A tryptophan, set among leucines and near a glutamate on one helix, marks this site on an ArsR family transcriptional regulator from a Thermoprotei archaeon. The binder is a nanobody. All structures and binding outcomes here are predicted, and none has been measured.

Target sequence, possibly one domain of the protein: MSEEYSRLVGNIALREIINSLKSGEKTVNAIVEDLKKVSPSGITPLAVELYLWLLQQKGYVQAKGSGPNATYTITDKWKELESKAAK

Starting nanobody: QVQLQESGGGLVQPGGSLRLSCAASGSTFNIPIMGWYRQAPGKQREQVATISRGGIAEYADSVKGRFTISRDNAKNTVYLQMNSLKPEDTAVYYCNALVYVDLLGFKDSWGQGTQVTVSS

In silico complex, binder last:
């Protein structure tokens, strides 16, 4: 039921990427900058892109464009998953 | 399953160049990261370079400025252009693919390796 939600948000990098995207559409580099604010050791752009790719495969994030300027947004599928977990 | 086939290794003089290639076959649409690792005798396998589907690359400090990784997603092939080769680059070079499996997991797939020897 909420097990998938709990697993995703239990991963600190996934949780913080999702939190970064809650404020709107962002590039990989913009997400990296947000994550530096919560983890001074940081996360690499490659790691961020890997986690974004994972979230895309599950339908929780979608990309617009391609390459280094591609932007990412949270989907309605994620919002529904998060809403169900609040019950 | 993903299978990886390396090519391009060999013997080269210091200062020379080689270009490694690695073609992935099988269920290849689930490969977000490809890369190259190397292992010299008596040493642990180390990352040389990795690249995402989007073209974001990372390099070991020891090869920065000399090696370039690139990826052709349509051919599921990763390349390593190695310039200004040094004797310390001598190693078996392994192709790696990080393959998405079901759930929240990834699994490494490895090639058999190709020998690079830098010697006068």
């Amino acid at each position: 039921m909420s097990e998938e939600y709990s697993r995703l948000v239990g991963n600190i990098a996934l949780r913080e990427i999702i939190n970064s995207l809650k404020s709107g559409e962002k590039t990989v580099n913009a997400i990296v900058e947000d994550l530096k604010k919560v983890s001074p050791s940081g996360i690499t752009p490659l790691a961020v892109e890997l986690y974004l790719w994972l979230l895309q495969q599950k339908g929780y994030v979608q990309a617009k464009g391609s390459g280094p300027n591609a932007t990412y947004t949270i989907t309605d599928k994620w919002k529904e998953l998060e809403s169900k977990a609040a019950k | 399953q993903v299978q990886l086939q390396e090519s391009g290794g060999g013997l080269v003089q210091p200062g020379g160049s080689l270009r490694l290639s690695c073609a992935a076959s099988g269920s290849t649409f689930n490969i977000p990261i490809m890369g190259w690792y190397r292992q010299a005798p008596g040493k642990q396998r180390e990352q040389v370079a990795t690249i995402s589907r989007g073209g974001i690359a990372e390099y070991a400090d020891s090869v920065k400025g000399r090696f370039t990784i690139s990826r052709d997603n349509a051919k599921n092939t990763v390349y390593l252009q190695m310039n200004s080769l040094k004797p310390e680059d001598t190693a078996v070079y392994y192709c790696n693919a990080l393959v998405y499996v079901d759930l929240l997991g990834f699994k490494d797939s490895w090639g058999q390796g190709t020998q690079v020897t830098v010697s006068s």

Numbering is sequential along each chain and follows no antibody scheme. At the start, binder P32 and I33 in CDR1, with L98, Y100 and F106 in CDR3, cover that tryptophan, W53, and target L46, L50 and L54. CDR2 hydrogen-bonds to target E49 and T44. Each trial is compared with the parent, the best design up to that point.

## Trial 1: N30D

N30D puts a negative charge in CDR1, where the asparagine only grazes target W53. Predicted binding is reduced, and the parent stays. The variant has no reliably modelled placement, so contacts cannot explain the loss, though an acid may be unwelcome here.

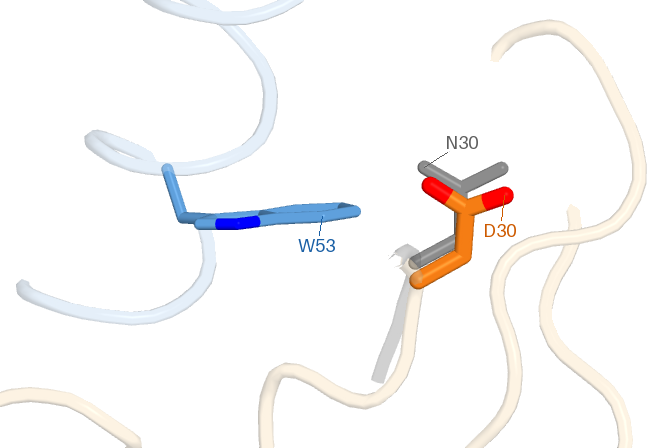
N30D near target W53, with the old side chain gray, the new one orange and the target residue blue. Each close-up shows one of several predicted models, with close polar atoms joined by dashes; the text follows the consensus of the predictions, so the two can differ.

## Trial 2: N30R

N30R gives the same position, at the edge of target W53, a positive charge. This is expected to help, and the edit is carried forward. Arginine also only grazes W53. Its contrast with aspartate suggests a longer-range electrostatic preference.

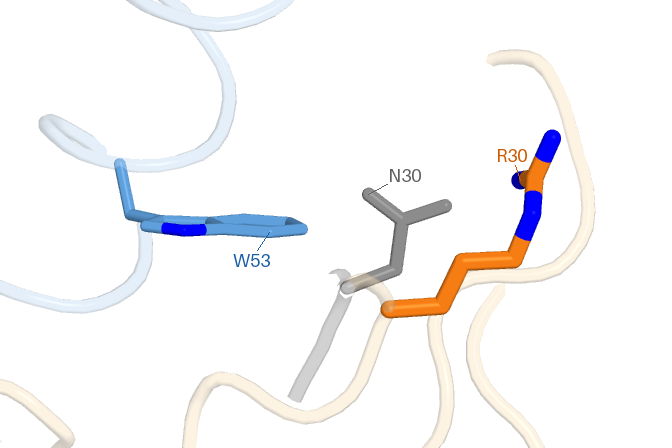
N30R beside target W53.

## Trial 3: S52D

S52D replaces a CDR2 serine that rests against target E49 and hydrogen-bonds to it. The edit is predicted to destabilize the complex greatly and is dropped. No dependable arrangement emerges. Aspartate probably crowds a tight spot while bringing its charge against the glutamate's.

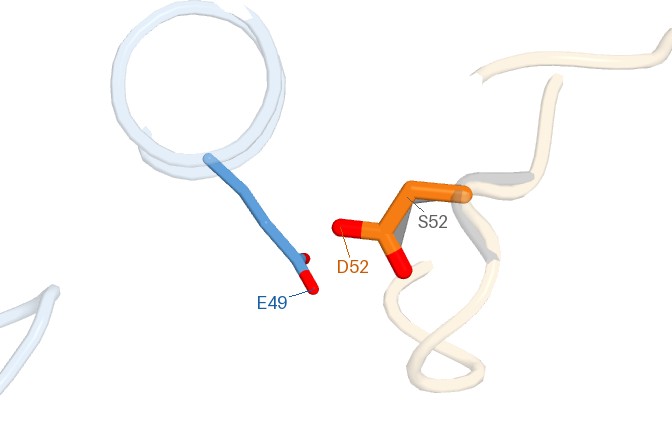
S52D and target E49, with the variant laid onto the parent's pose.

## Trial 4: F106H

In CDR3, F106H swaps a phenyl ring lying on target L50 for a smaller, more polar ring. Predicted binding is sharply reduced, so phenylalanine stays. The variant's placement is uncertain, but histidine is plausibly a poor cover for a leucine surface.

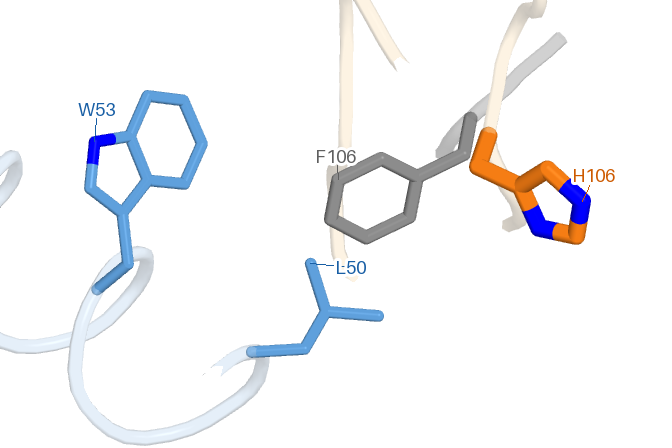
F106H with target L50 and W53.

## Trial 5: F29S

F29S exchanges a CDR1 aromatic that brushes target W53 for a small polar residue. Predicted binding is improved, and this becomes the parent. Serine is just as peripheral, but binder L103 and L104 now meet target R7. The benefit may be indirect, through a shift in how the loops settle.

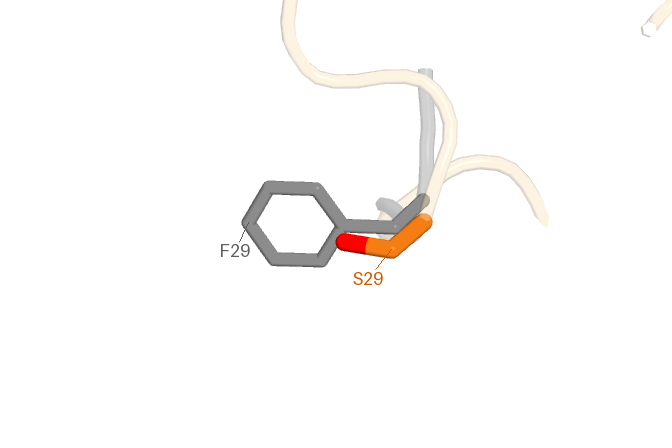
F29S, with no target residue close enough to be drawn.

## Trial 6: E58A

E58A shortens a CDR2 glutamate that hydrogen-bonds to target T44 and lies against both T44 and L46. The edit is expected to hurt badly and is discarded. Alanine retains only a faint contact with L46, so the lost hydrogen bond and packing are the likely cost.

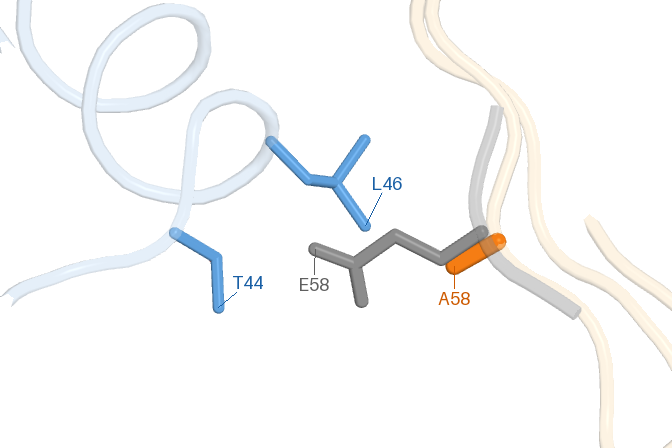
E58A with target T44 and L46.

## Trial 7: G54A

G54A adds a methyl group where the CDR2 backbone hydrogen-bonds to target E49. It is predicted to boost binding and joins the parent. Alanine keeps that bond and also touches target G67. It probably fills a small gap, and may stiffen the turn as well.

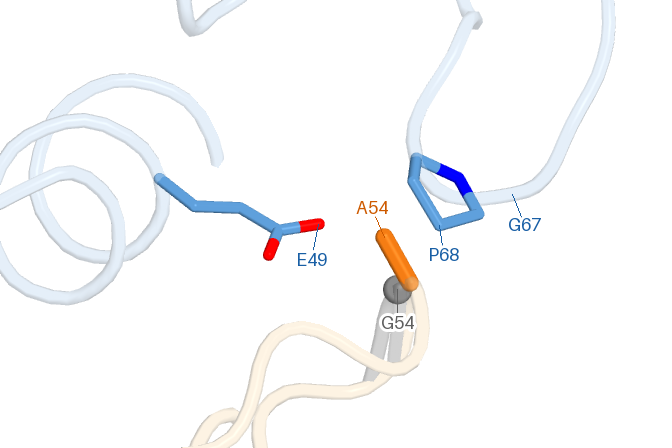
G54A with target E49, G67 and P68.

## Trial 8: P32V and L104I

P32V replaces the CDR1 proline seated on target L50 and W53, while L104I reshapes a CDR3 leucine touching target R7 and L14. Together they are predicted to diminish binding severely, and neither is kept. The complex cannot be modelled with confidence. Losing the proline ring or adding branching near the backbone could distort a loop, but the two edits cannot be judged separately.

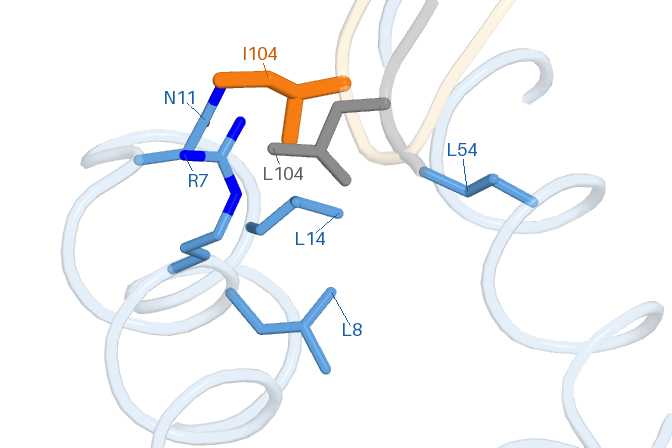
L104I with target R7, L8, N11, L14 and L54.

## Trial 9: R53Y

R53Y puts an aromatic ring in place of a CDR2 arginine that skims target E49 and W53. Predicted binding is greatly reduced, and arginine is retained. Tyrosine does settle against target W53, binder A54 gains a backbone hydrogen bond with target G67, and binder L104 reaches target N11. However, binder S52, A54 and I56 lose their packing against target E49, G67 and P45 respectively, and binder E58 comes close to the like-charged E49. Accommodating the ring seems to displace CDR2.

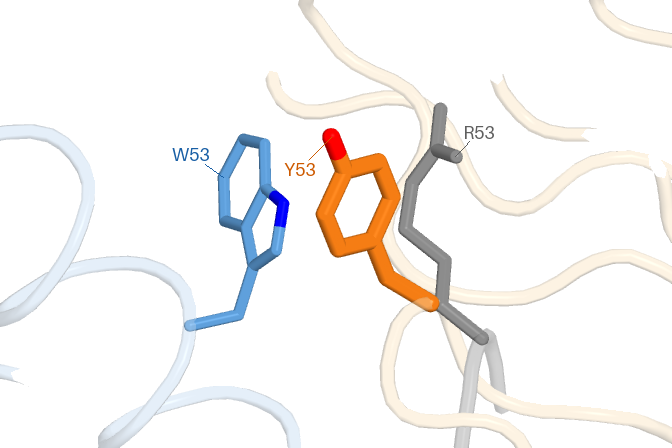
R53Y with target W53.

## Trial 10: S52V

S52V trades the serine hydrogen-bonded to target E49 for a branched, nonpolar residue. This is predicted to destabilize the complex strongly, and the parent stands. No trustworthy placement results. Since neutral valine fares poorly just as aspartate does, limited room may matter here beyond charge.

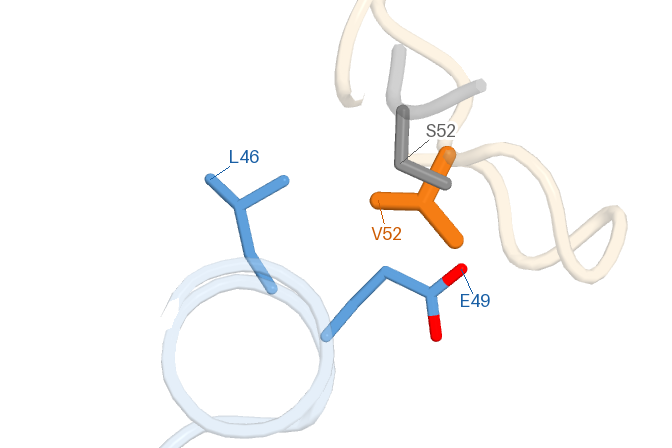
S52V with target L46 and E49.

## Trial 11: E58S and L98F

E58S shortens the glutamate that bonds to target T44 and leans on L46, and L98F enlarges a CDR3 leucine resting on target L50. The pair is expected to hurt considerably and is dropped. The new contacts are uncertain. Losing glutamate could be enough, given E58A, so the phenylalanine's own effect remains unknown.

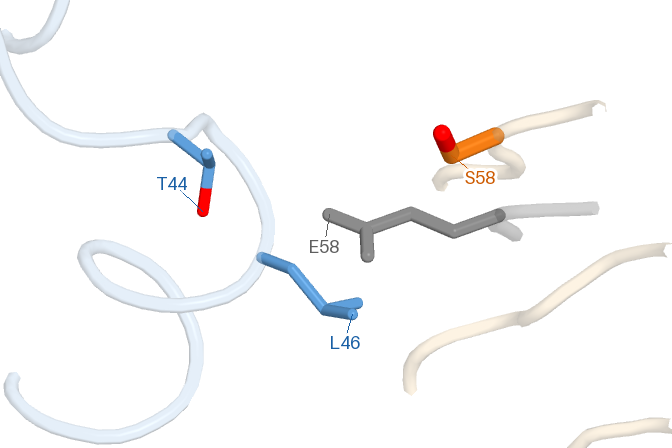
E58S with target T44 and L46.

## Trial 12: Y100W and G105E

Y100W enlarges the CDR3 aromatic lying on target W53 and L54, and G105E adds an acid at a position with no persistent target contact. Predicted binding is improved, and both edits go forward. Tryptophan spans target W53, Q57 and K58, while binder E105 finds no lasting partner. Binder L103 gains target E4 and L8, and binder L104 leaves target R7. The broader ring is a plausible contributor, though replacing glycine could also reshape the loop.

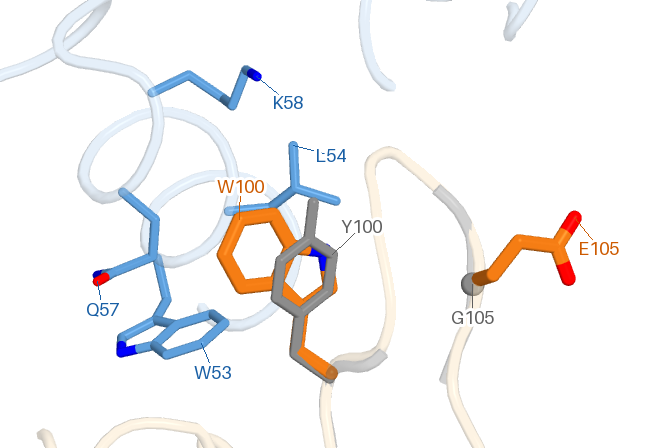
Y100W and G105E with target W53, L54, Q57 and K58.

## Trial 13: W100L

W100L substitutes a smaller, aliphatic side chain for the ring covering target W53, Q57 and K58. It is predicted to diminish binding, so tryptophan stays. Leucine holds only target W53, although binder L103 picks up target K58 and binder L104 picks up target L54. A broad, flat ring appears to cover this stretch of helix better.

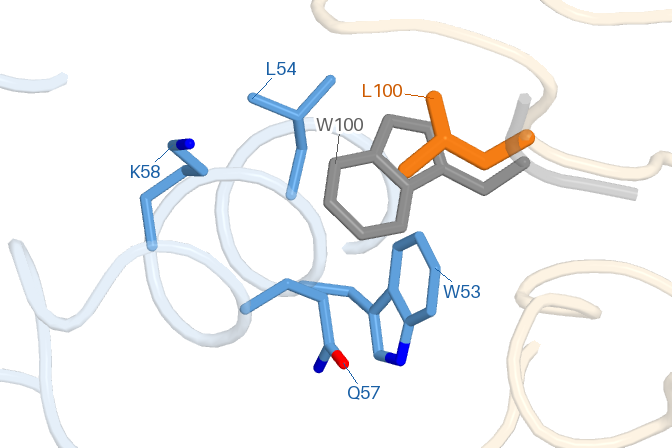
W100L with target W53, L54, Q57 and K58.

## Trial 14: S52G

S52G removes the serine side chain, which in this parent touches target E49 without a hydrogen bond. The edit is predicted to stabilize the complex and is adopted. Glycine makes only light contact with target L46 and E49, but the backbone of binder R53 now hydrogen-bonds to E49. Together with aspartate and valine, this suggests that minimal bulk lets the loop close around the glutamate.

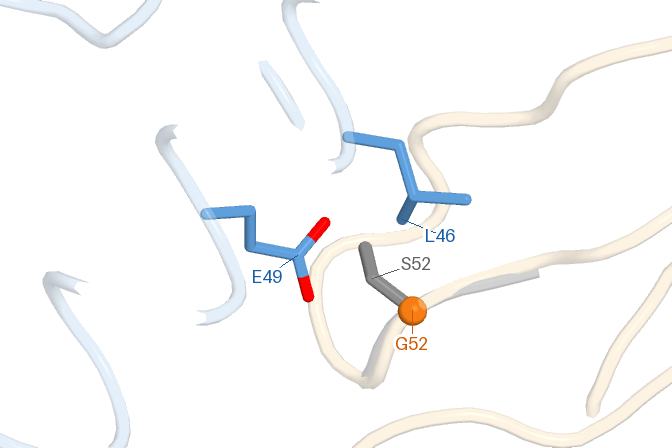
S52G with target L46 and E49.

## Trial 15: L103T

L103T places a smaller, polar residue in CDR3, where leucine lies against target E4, R7 and L8. Predicted binding is essentially unchanged, and the parent keeps leucine. Threonine just brushes target R7, L54 and K58, and binder W100 loses its contact with K58. These outlying contacts apparently contribute little.

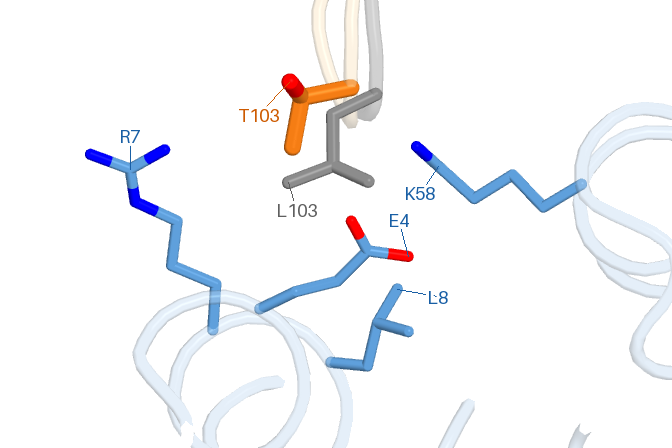
L103T with target E4, R7, L8 and K58.

## Trial 16: R30N and I56R

R30N restores asparagine where arginine grazes target W53, and I56R puts a charge in place of the CDR2 isoleucine nestled among target V28, P45, L46 and P68. Predicted binding is reduced, and neither edit is kept. Binder R56 still touches V28, P45 and L46, forms a salt bridge with target E49, and hydrogen-bonds to the P68 backbone. Meanwhile, binder R53 and A54 lose their backbone bonds to E49, and A54 no longer rests against it. Arginine may compete with the loop for that glutamate, but undoing the favorable N30R could also explain the loss.

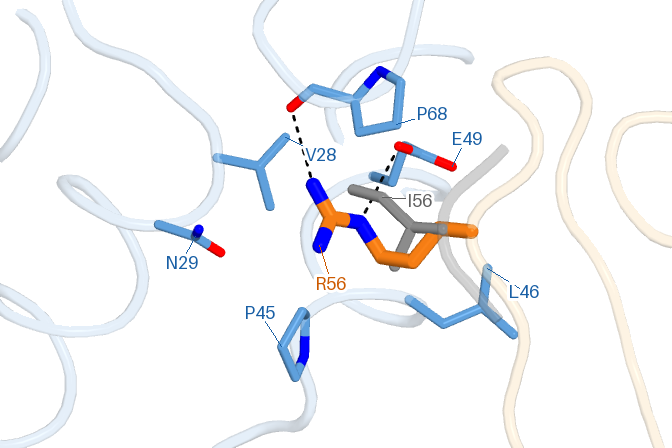
I56R with target V28, N29, P45, L46, E49 and P68.

## The resulting design and the target's preferences

The best design comes from trial 14 and carries F29S, N30R, S52G, G54A, Y100W and G105E. Its predicted binding is greatly improved over the start, and its interface is modelled with confidence.

Final nanobody: QVQLQESGGGLVQPGGSLRLSCAASGSTSRIPIMGWYRQAPGKQREQVATIGRAGIAEYADSVKGRFTISRDNAKNTVYLQMNSLKPEDTAVYYCNALVWVDLLEFKDSWGQGTQVTVSS

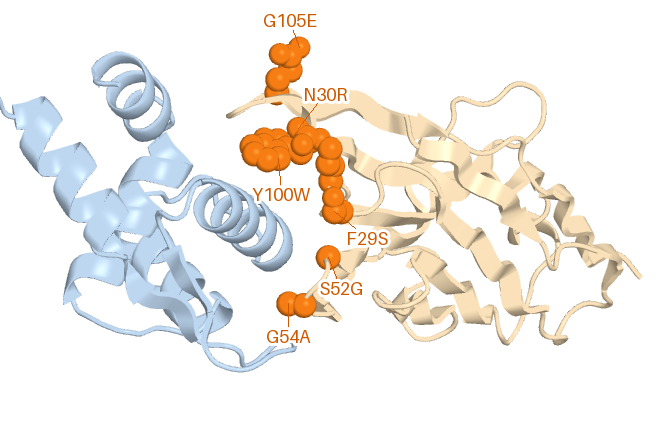
The whole final complex, with the target pale blue, the binder pale orange and side chains that differ from the start as orange spheres.

The predictions favor a nonpolar cover over target L46, L50, W53 and L54, supplied by binder P32, I33, L98 and F106, with a broad aromatic at 100 extending toward target Q57 and K58. Target E49 seems best served by backbone hydrogen bonds from binder 53 and 54, with glycine at 52 and alanine at 54. Alongside, binder I56 provides nonpolar contact around target V28 and P45, and binder 58 favors a glutamate that reaches target T44. At the binder's rim, serine at 29 and arginine at 30 are preferred despite little direct contact, and 103 tolerates threonine.

The predictions disfavor larger side chains at binder 52, an acid at 30, tyrosine at 53, truncation at 58, leucine at 100 and histidine at 106. They also counsel against pursuing new side-chain contacts at the expense of CDR2's fit around target E49.